Reading mutations in a helical minibinder

The starting design is a 68-residue minibinder whose two helices lie against an NADPH-dependent FMN reductase-like domain-containing protein from Bacillota. All structures and outcomes here are computed rather than measured, with each effect judged by comparing the scores of predicted interfaces.

Target sequence: MKVVIVWSSPNENGLTASAKESFLSGLKKAGTEYEEVHLNKFKTEHCLACGNGWGTCRSEGRCIIKDDFESIYRKLMEADGIVFISAVYWHDVTEHMKAFIDRLRRCETGHNGFLAQKRCILIACAGGTGLGAIECLYNMEEALKHMGMRAYDRIPVIRYNRDYMLPALEQAGEVYVERLKDGFDMRY

Starting binder sequence: ISEEELERHLEEFYKASREFYKLNERIENGEKLSPEQIRKMRELRRDITRKKRVITRIIREIKKEERQ

Here is the predicted structure of the unmutated complex.
Amino acid sequence: MKVVIVWSSPNENGLTASAKESFLSGLKKAGTEYEEVHLNKFKTEHCLACGNGWGTCRSEGRCIIKDDFESIYRKLMEADGIVFISAVYWHDVTEHMKAFIDRLRRCETGHNGFLAQKRCILIACAGGTGLGAIECLYNMEEALKHMGMRAYDRIPVIRYNRDYMLPALEQAGEVYVERLKDGFDMRY
Amino acid sequence: ISEEELERHLEEFYKASREFYKLNERIENGEKLSPEQIRKMRELRRDITRKKRVITRIIREIKKEERQ
Repeated sequence: MKVVIVWSSPNENGLTASAKESFLSGLKKAGTEYEEVHLNKFKTEHCLACGNGWGTCRSEGRCIIKDDFESIYRKLMEADGIVFISAVYWHDVTEHMKAFIDRLRRCETGHNGFLAQKRCILIACAGGTGLGAIECLYNMEEALKHMGMRAYDRIPVIRYNRDYMLPALEQAGEVYVERLKDGFDMRY
Repeated sequence: ISEEELERHLEEFYKASREFYKLNERIENGEKLSPEQIRKMRELRRDITRKKRVITRIIREIKKEERQ
């Protein structure tokens, strides 16, 4: 059992980093393997819209850009669960998260891409009033649906709810591992 | 287990996935596929699932060797 946390914020000690640590603490208590990817520390260029807007990403599942994207993608292929944590920038994810998700989506062809049916957790962190956190989570989830990924939860963390949301994220980490082990299926 | 072996398995996986995706696009565009084409899609889906398990295993083995 392995969980990969992909998180993005320019601040290593801000609210997003605190949310990541709280969720990790839950994974540690559950005794599962984990790996974190702080996207801001990697080279993941923006999509070049190759050819007619698609290139080898569609035909071969491989982006032509030789940077850190491929190594991160292999970590996601290996993972039993994936957690996406982004700081909120203007009602959306960070630039780094957006560039990563754009290239990831292009490599994931329909619902039979490699990441299809993987269960994820979505976390958005807003430092101020919390405005835009829900929209950020919505946009993340819509993008992941196009890759056939499914979220167990979508969790807003804001400056004014952190005192109870950070402890809740620890419990969410524990419950997430239990659900992955049980093969929990969120059927409607 | 080597990077060359992983790349070969990834190529086989992406070829099967691309074939399935082409058929799925035709359905999404409103086309009715024949029973034989539907059976082909089911076979491709099973093959893709098997290939994903093999690739995941290979990635994990490569990482184990790199940790030393």

On the first helix, Leu10 rests on target Met77 and Phe13 on target Gly113 and Phe114, while Ser17 hydrogen-bonds to target Thr109 and Asn112. Glu3, Glu7 and Glu25 pair with target arginines. On the second helix, Lys52 and Ile55 meet target Phe114, Ile59 lies against target Met77 and Glu78, and Arg60 and Lys63 reach acidic side chains. Each mutant is built from, and compared with, the best design so far, called the incumbent. Mutations are always in the binder, and target residues are marked as such.

What happens with Glu3Trp, Phe13Leu, Phe20Tyr and Thr56Tyr?

Result: The modelled interface deteriorates sharply. The mutant cannot be placed reliably, so its contacts are unknown. Tryptophan cannot keep the salt bridge from Glu3 to target Arg74, and Tyr56 adds bulk where threonine only grazes the target. Phe13 and Phe20, which lie on the target's Asn112 to Phe114 loop, also change, so no single mutation can be blamed.

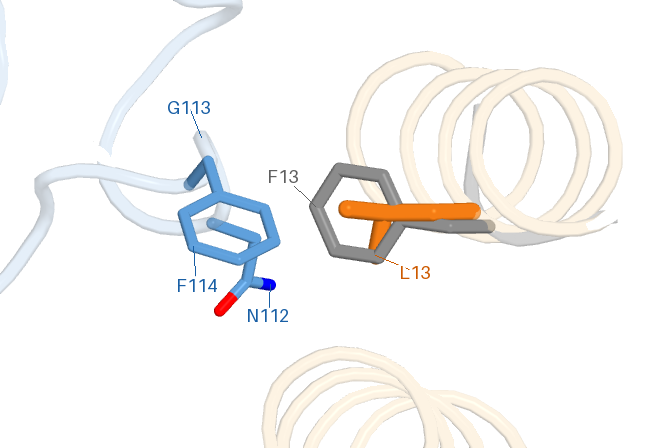
Phe13Leu near target Asn112, Gly113 and Phe114, overlaid on the incumbent's pose, with the old side chain gray, the new one orange and target residues blue. Throughout, dashed lines are the polar contacts of just the one model drawn; the text counts only contacts that most of the models share.

How does the design respond to Phe13Asn and Ile59Arg?

Result: Predicted binding is greatly reduced, and no dependable pose emerges. Both mutations put polar groups where hydrophobic side chains pack, Phe13 on target Phe114 and Ile59 on target Met77 and Glu78. Losing that nonpolar cover is a plausible cause.

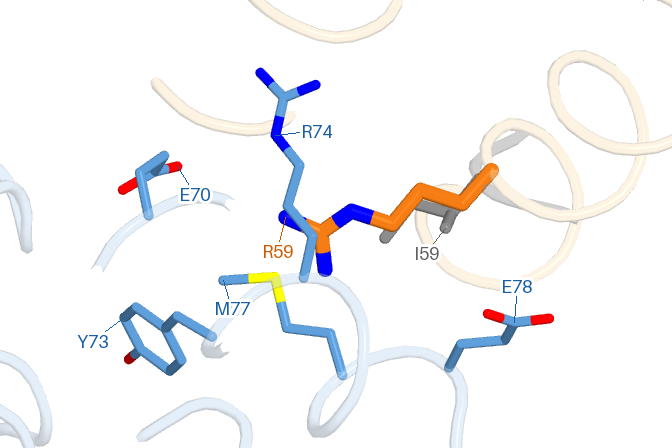
Ile59Arg on the incumbent's pose, near target Arg74, Met77 and Glu78.

What do Ser17Thr, Lys52Tyr and Ile55Phe do?

Result: The mutant is far inferior by the score, and its placement is uncertain. In the incumbent, Lys52 hydrogen-bonds to the backbone of target Gly113, Phe114 and Ala116, and Ile55 packs against target Phe114. Two aromatic rings may crowd this spot, and tyrosine lacks the flexible ammonium tip that suits backbone carbonyls. Threonine keeps the hydroxyl at position 17 but adds a branch.

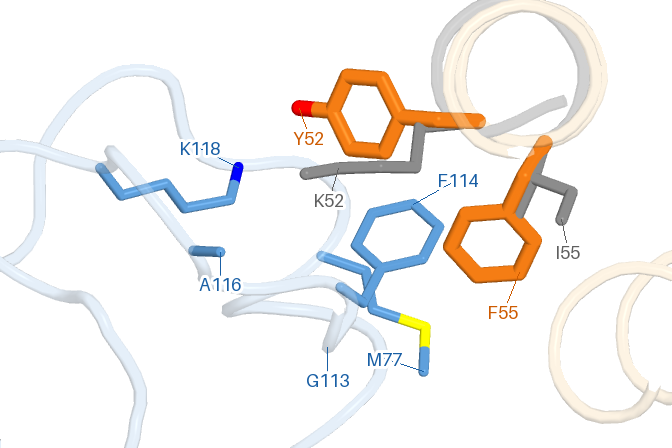
Lys52Tyr and Ile55Phe on the incumbent's pose, beside target Gly113, Phe114 and Ala116.

How do Leu10Ser, Glu25Asp and Arg60Leu fare?

Result: The modelled interface deteriorates badly, leaving no trustworthy pose. Serine offers little to replace Leu10 against target Met77, and aspartate has less reach toward target Arg58. Leucine can reproduce neither the salt bridge from Arg60 to target Asp80 nor its hydrogen bond to the backbone of target Glu78. Any of these may contribute.

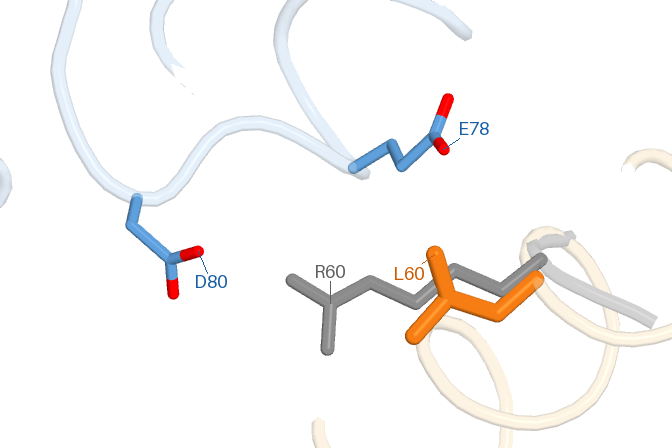
Arg60Leu on the incumbent's pose, with target Glu78 and Asp80.

What follows from Asn24Arg, Ile59Leu and Lys63Arg?

Result: Predicted binding is improved, and this mutant becomes the incumbent. Leu59 keeps the packing on target Met77 and Glu78 and extends it to target Arg74. Arg63 retains the salt bridge to target Glu78, trades target Glu35 for Glu33, and is no longer close to the like charge of target Lys75, though it lies against target Lys2. Arg24 just brushes target His111, where asparagine made no lasting contact. The better fit may come from positions 59 and 63, but the three changes are not separated.

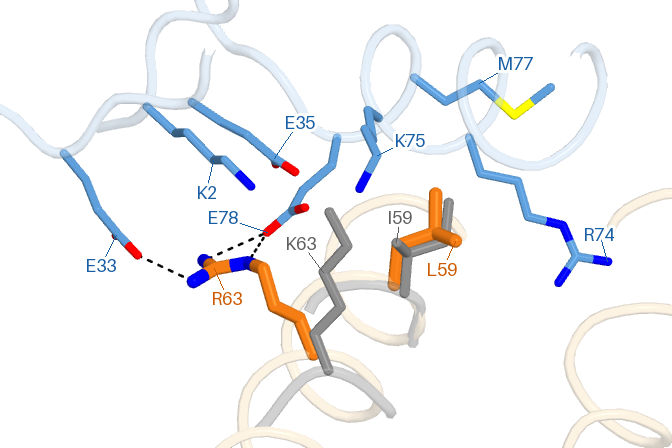
Lys63Arg and Ile59Leu among target Lys2, Glu33, Glu35, Arg74, Met77 and Glu78.

What is the effect of Glu7Ala and Arg63Lys?

Result: The mutant is inferior by the score. Alanine gives up the salt bridges from Glu7 to target Arg62 and Arg74. Lys63 pairs with target Glu35 instead of Glu33 and, although it keeps its bridge to target Glu78, no longer packs on it; neither does Leu59. Tyr21 gains contact with target Gly110. Both the missing acid and the looser packing could matter.

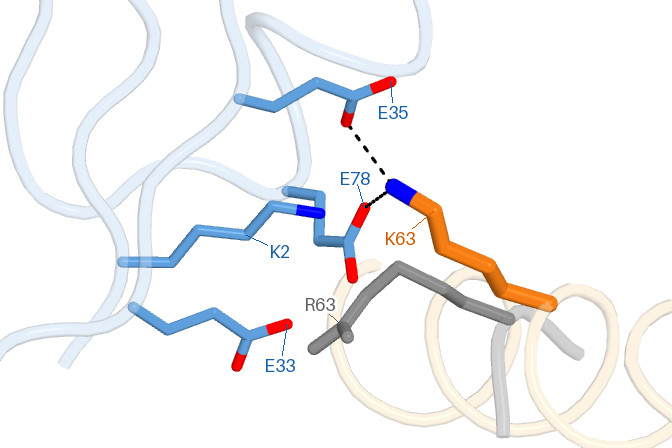
Arg63Lys with target Lys2, Glu33, Glu35 and Glu78.

What comes of Phe13Leu, Ser17Asn, Ile38Glu and Arg67Gln?

Result: The modelled interface improves, and all four mutations are carried forward. Leu13 stays on target Phe114 and packs on target His111 in place of Gly113. Asn17, whose amide can both donate and accept hydrogen bonds, engages target Asn112 and the backbone of target Thr109 and Gly110. Tyr14 gains hydrogen bonds to target Arg62 and His111. Against these gains, Gln67 lacks the arginine's salt bridge to target Glu33, Leu10 slips off target Met77, and Phe20 leaves target Asn112. Position 38 is outside the interface.

The richer hydrogen bonding may explain the gain. Phe13Leu also appears in the first mutant, which shows why a group's outcome cannot be assigned to each member.

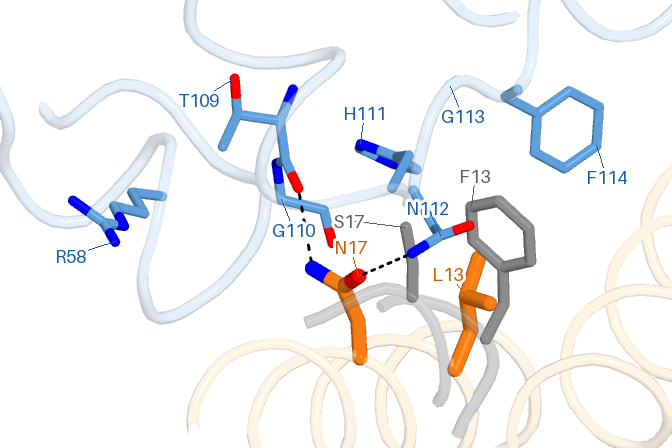
Ser17Asn and Phe13Leu along the target stretch from Thr109 to Phe114.

How does the interface take Glu7Trp, Tyr14Gln and Leu59Tyr?

Result: Predicted binding falls steeply, with no reliable pose. Tryptophan removes the charge that pairs with target Arg62 and Arg74. Glutamine lacks the ring that Tyr14 spreads over target Glu60, Gly61, Arg62 and His111, and tyrosine may be too large for the site Leu59 fills beside target Met77.

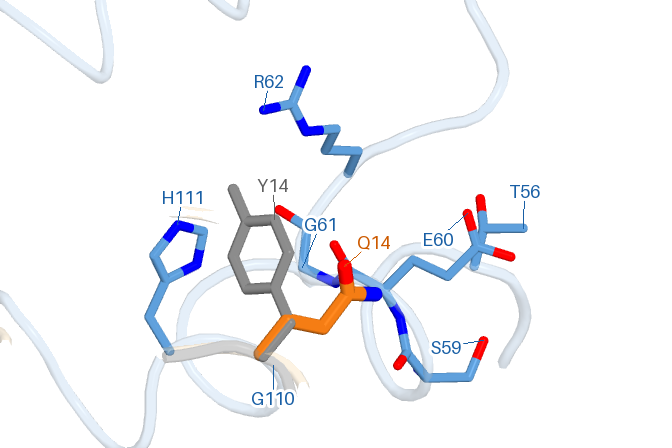
Tyr14Gln on the incumbent's pose, near target Glu60, Gly61, Arg62 and His111.

What do Leu10Gln and Arg18His bring?

Result: By the score this mutant is far inferior, and the model cannot place it with confidence. Leu10 only skims target Met77 and its neighbours, but a polar amide may suit that spot poorly. Histidine is shorter than Arg18, which packs on target Ser59 and hydrogen-bonds to its backbone. Either change could be responsible.

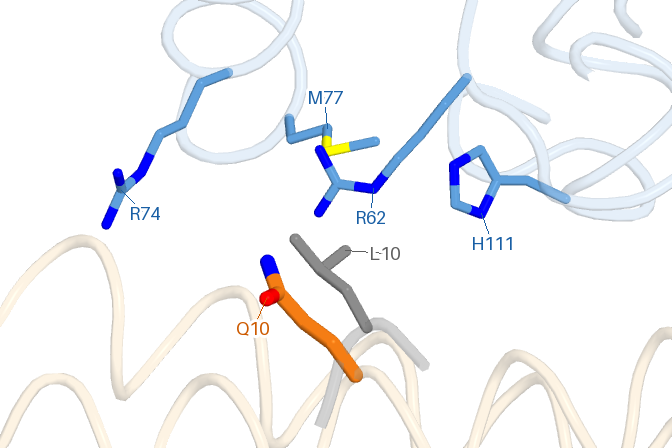
Leu10Gln with target Arg62, Arg74, Met77 and His111.

What happens with Leu10Lys, Tyr14Gln, Lys52Arg and Arg63Gln?

Result: The modelled interface deteriorates severely, and no firm pose is found. Lys10 would bring positive charge near target Arg62 and Arg74, Gln14 again removes the tyrosine ring, and Gln63 cannot form salt bridges with target Glu33 and Glu78. Arg52 keeps its charge but presents a broader tip to the backbone of target Asn112 and Gly113.

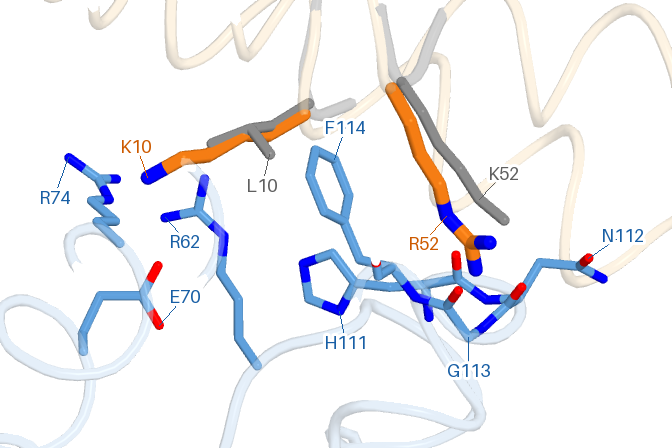
Lys52Arg and Leu10Lys on the incumbent's pose, with target Arg62, Arg74 and His111 to Phe114.

How do Glu7Tyr, Lys52Met and Arg63Thr compare?

Result: Predicted binding is much reduced, and the mutant's position is unresolved. Each mutation removes a charged group that has partners: target Arg62 and Arg74 for Glu7, the loop backbone for Lys52, and target Glu33 and Glu78 for Arg63. Methionine resembles the lysine stem but cannot donate its hydrogen bonds. These combined polar losses probably account for the drop.

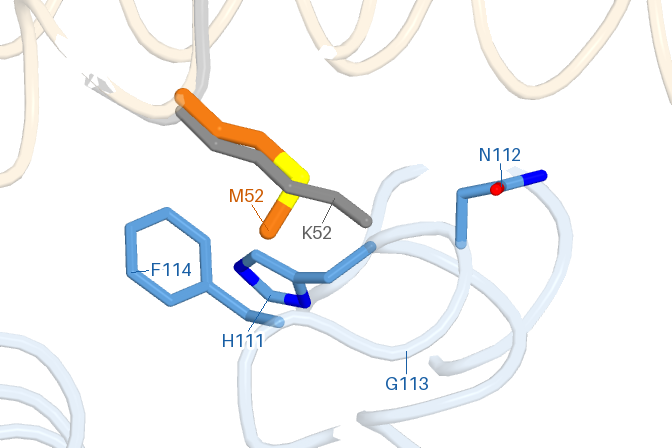
Lys52Met on the incumbent's pose, beside target His111, Asn112, Gly113 and Phe114.

What is the outcome of Asn17Leu and Lys52Arg?

Result: The mutant scores as far inferior and has no convincing pose. Leucine is close to asparagine in size, yet its side chain cannot hydrogen-bond to target Thr109, Gly110 or Asn112. Arginine may fit the Lys52 site poorly, though it is not tested alone. Both mutations act on the same target stretch, which suggests that it needs well-placed polar groups.

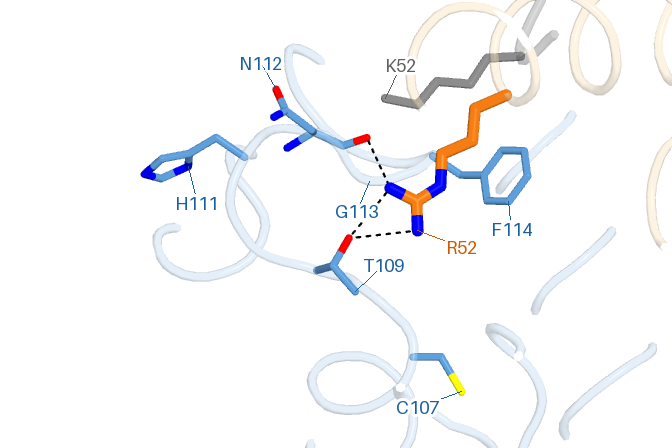
Lys52Arg near target Thr109, His111, Asn112, Gly113 and Phe114.

What changes with Ile1Val, Leu10Phe, Arg26Lys and Thr49Glu?

Result: This mutant is superior by the score and takes over as incumbent. Phe10 packs on target Met77 and His111, which leucine only skimmed, although Leu59 loses its packing on target Glu78. The other three positions make no sustained contact before or after. A larger hydrophobe filling spare room is the likeliest explanation, and it fits the poor showing of mutants with serine, glutamine or lysine here.

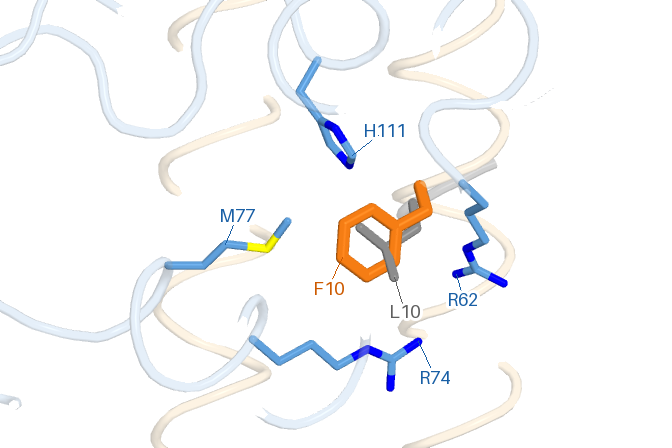
Leu10Phe among target Arg62, Arg74, Met77 and His111.

How do Glu25Gln and Lys51Leu perform?

Result: The modelled interface improves, so both mutations are kept. Gln25 gives up the salt bridge to target Arg58, and position 51 stays clear of the target. Elsewhere, Phe10 shifts from target His111 to Arg74, Glu11 replaces Glu7 as the partner of target Arg62, Asn17 gains a hydrogen bond to the backbone of target Glu60, and Glu3 parts from target Arg74. The mutated residues' own contacts do not explain the gain; a small reseating of the first helix may.

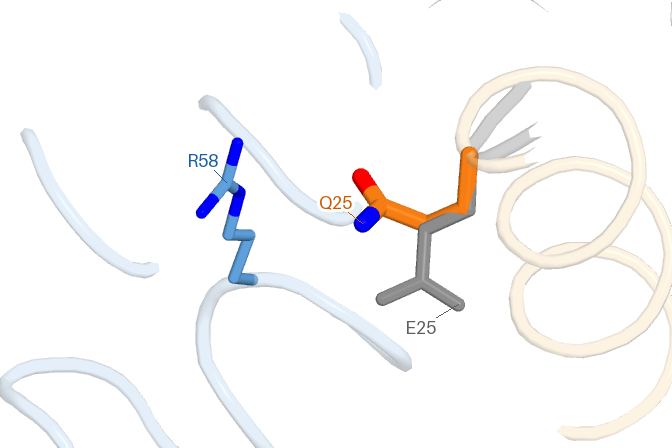
Glu25Gln beside target Arg58, with the previous binder overlaid on the mutant's pose.

What do Asp47Thr and Thr56Val do?

Result: Predicted binding is reduced. Val56 packs on target Phe114, which threonine hardly reaches, and position 47 remains off the interface. Glu3 and Glu7 regain their earlier salt bridges, but Phe10 returns from target Arg74 to His111, and Asn17 loses target Glu60. An added hydrophobic contact does not guarantee a better modelled interface.

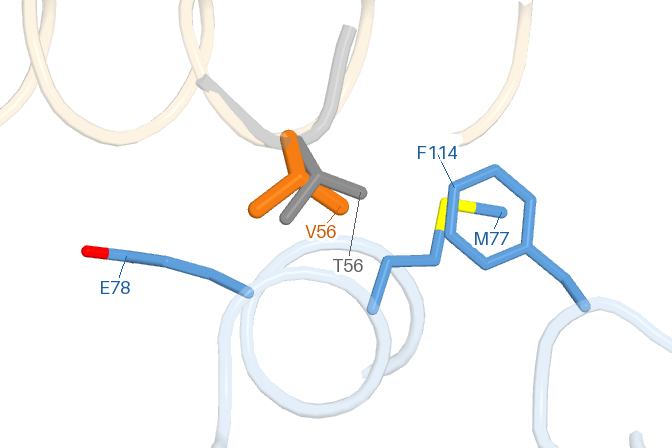
Thr56Val with target Met77, Glu78 and Phe114.

How does the design respond to Glu12Lys, Lys22Glu and Thr56Val?

Result: The modelled interface deteriorates. Neither charge reversal touches the target, and Val56 again meets target Phe114. Tyr14 gains packing on target Gly61, while Phe10 and Asn17 shift as in the preceding mutant and Glu7 takes target Arg62 back from Glu11. Any effect of the reversed charges is presumably indirect.

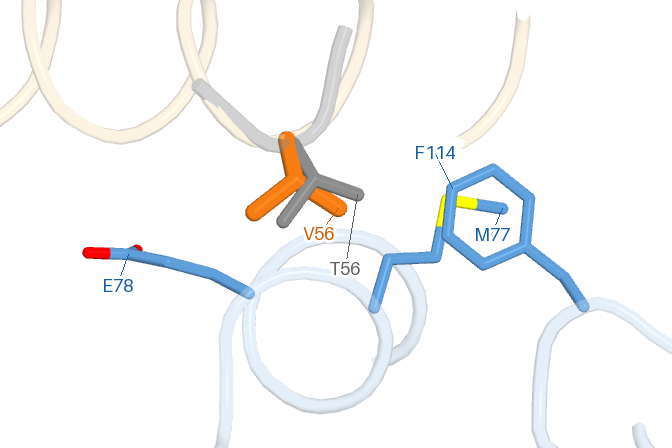
Thr56Val near target Met77, Glu78 and Phe114.

What about Glu12Lys and Thr56Val as a pair?

Result: The mutant is inferior by the score, so Lys22Glu is not required for a decline. Lys12 stays away from the target, Val56 packs on target Phe114, and Phe10, Glu11 and Asn17 lose the same partners. Valine is common to these three mutants, but it never appears alone.

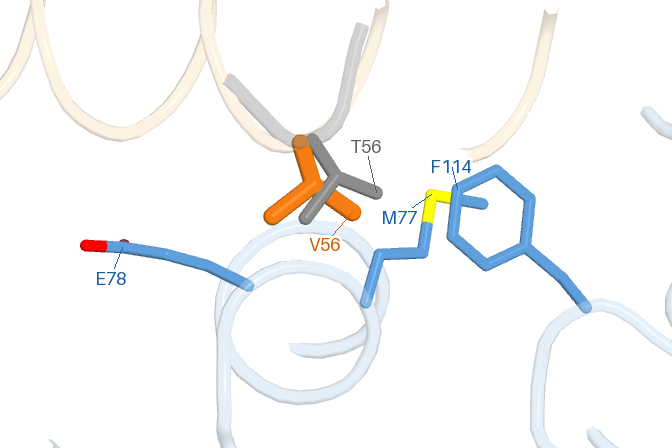
Thr56Val beside target Met77, Glu78 and Phe114.

What follows from Lys22Glu and Gln37Glu?

Result: Predicted binding is reduced. Neither position has a steady target contact, so local chemistry offers no explanation. Phe10, Glu11 and Asn17 lose the same partners once more, now with Thr56 intact, so that rearrangement is not specific to valine.

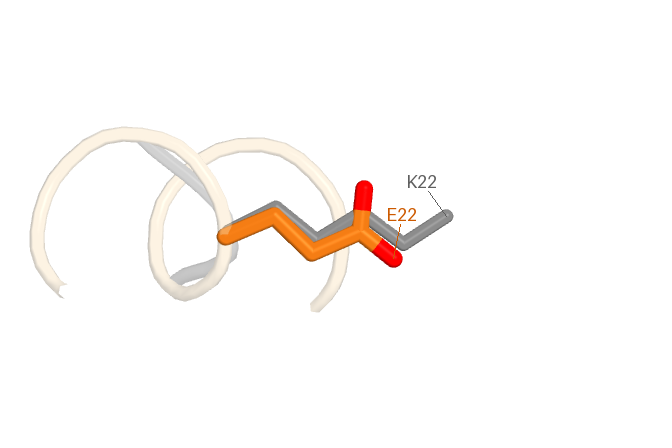
Lys22Glu with the incumbent overlaid on the mutant's pose, and no target residue near enough to draw.

The best design overall is the mutant that introduces Glu25Gln and Lys51Leu. It also carries Ile1Val, Leu10Phe, Phe13Leu, Ser17Asn, Asn24Arg, Arg26Lys, Ile38Glu, Thr49Glu, Ile59Leu, Lys63Arg and Arg67Gln. It is far superior to the starting design by the score, and its interface is predicted with confidence.

Final binder sequence: VSEEELERHFEELYKANREFYKLRQKIENGEKLSPEQERKMRELRRDIERLKRVITRILREIRKEEQQ

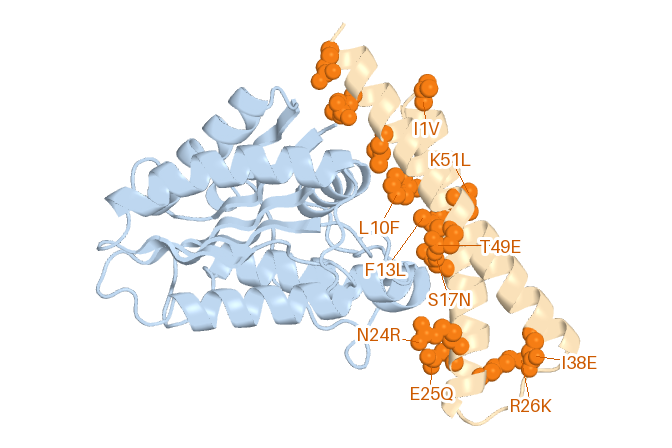
The final complex, with the target pale blue, the binder pale orange and side chains that differ from the start shown as orange spheres.

What does this target want from a binder? Since the mutations come in groups, the preferences at single positions are inferences. The predictions favor a hydrophobic centre over target Met77, Phe114 and the stem of target Arg74, with phenylalanine at binder position 10, leucine at 13 and 59, and isoleucine at 55. Beside it they favor Tyr14 against target Glu60, Arg62 and His111, and hydrogen-bond donors for exposed target backbone: Asn17 for target Glu60 and Gly110, and Lys52 for target His111.

Around the edge, the predictions favor complementary charges. Glu7, Glu11 and Glu28 meet target Arg74, Arg62 and Arg58 respectively, while Arg18 pairs with target Glu60, Arg60 with target Asp80, and Arg63 with target Glu33 and Glu78. Neutral glutamine is tolerated at 25 and 67. The modelled results argue against polar residues at 10 and 13, arginine or tyrosine at 59, replacing Tyr14 or Lys52, and removing the charges at 7, 60 and 63. They give no support to valine at 56 or to charge reversals at 12 and 22.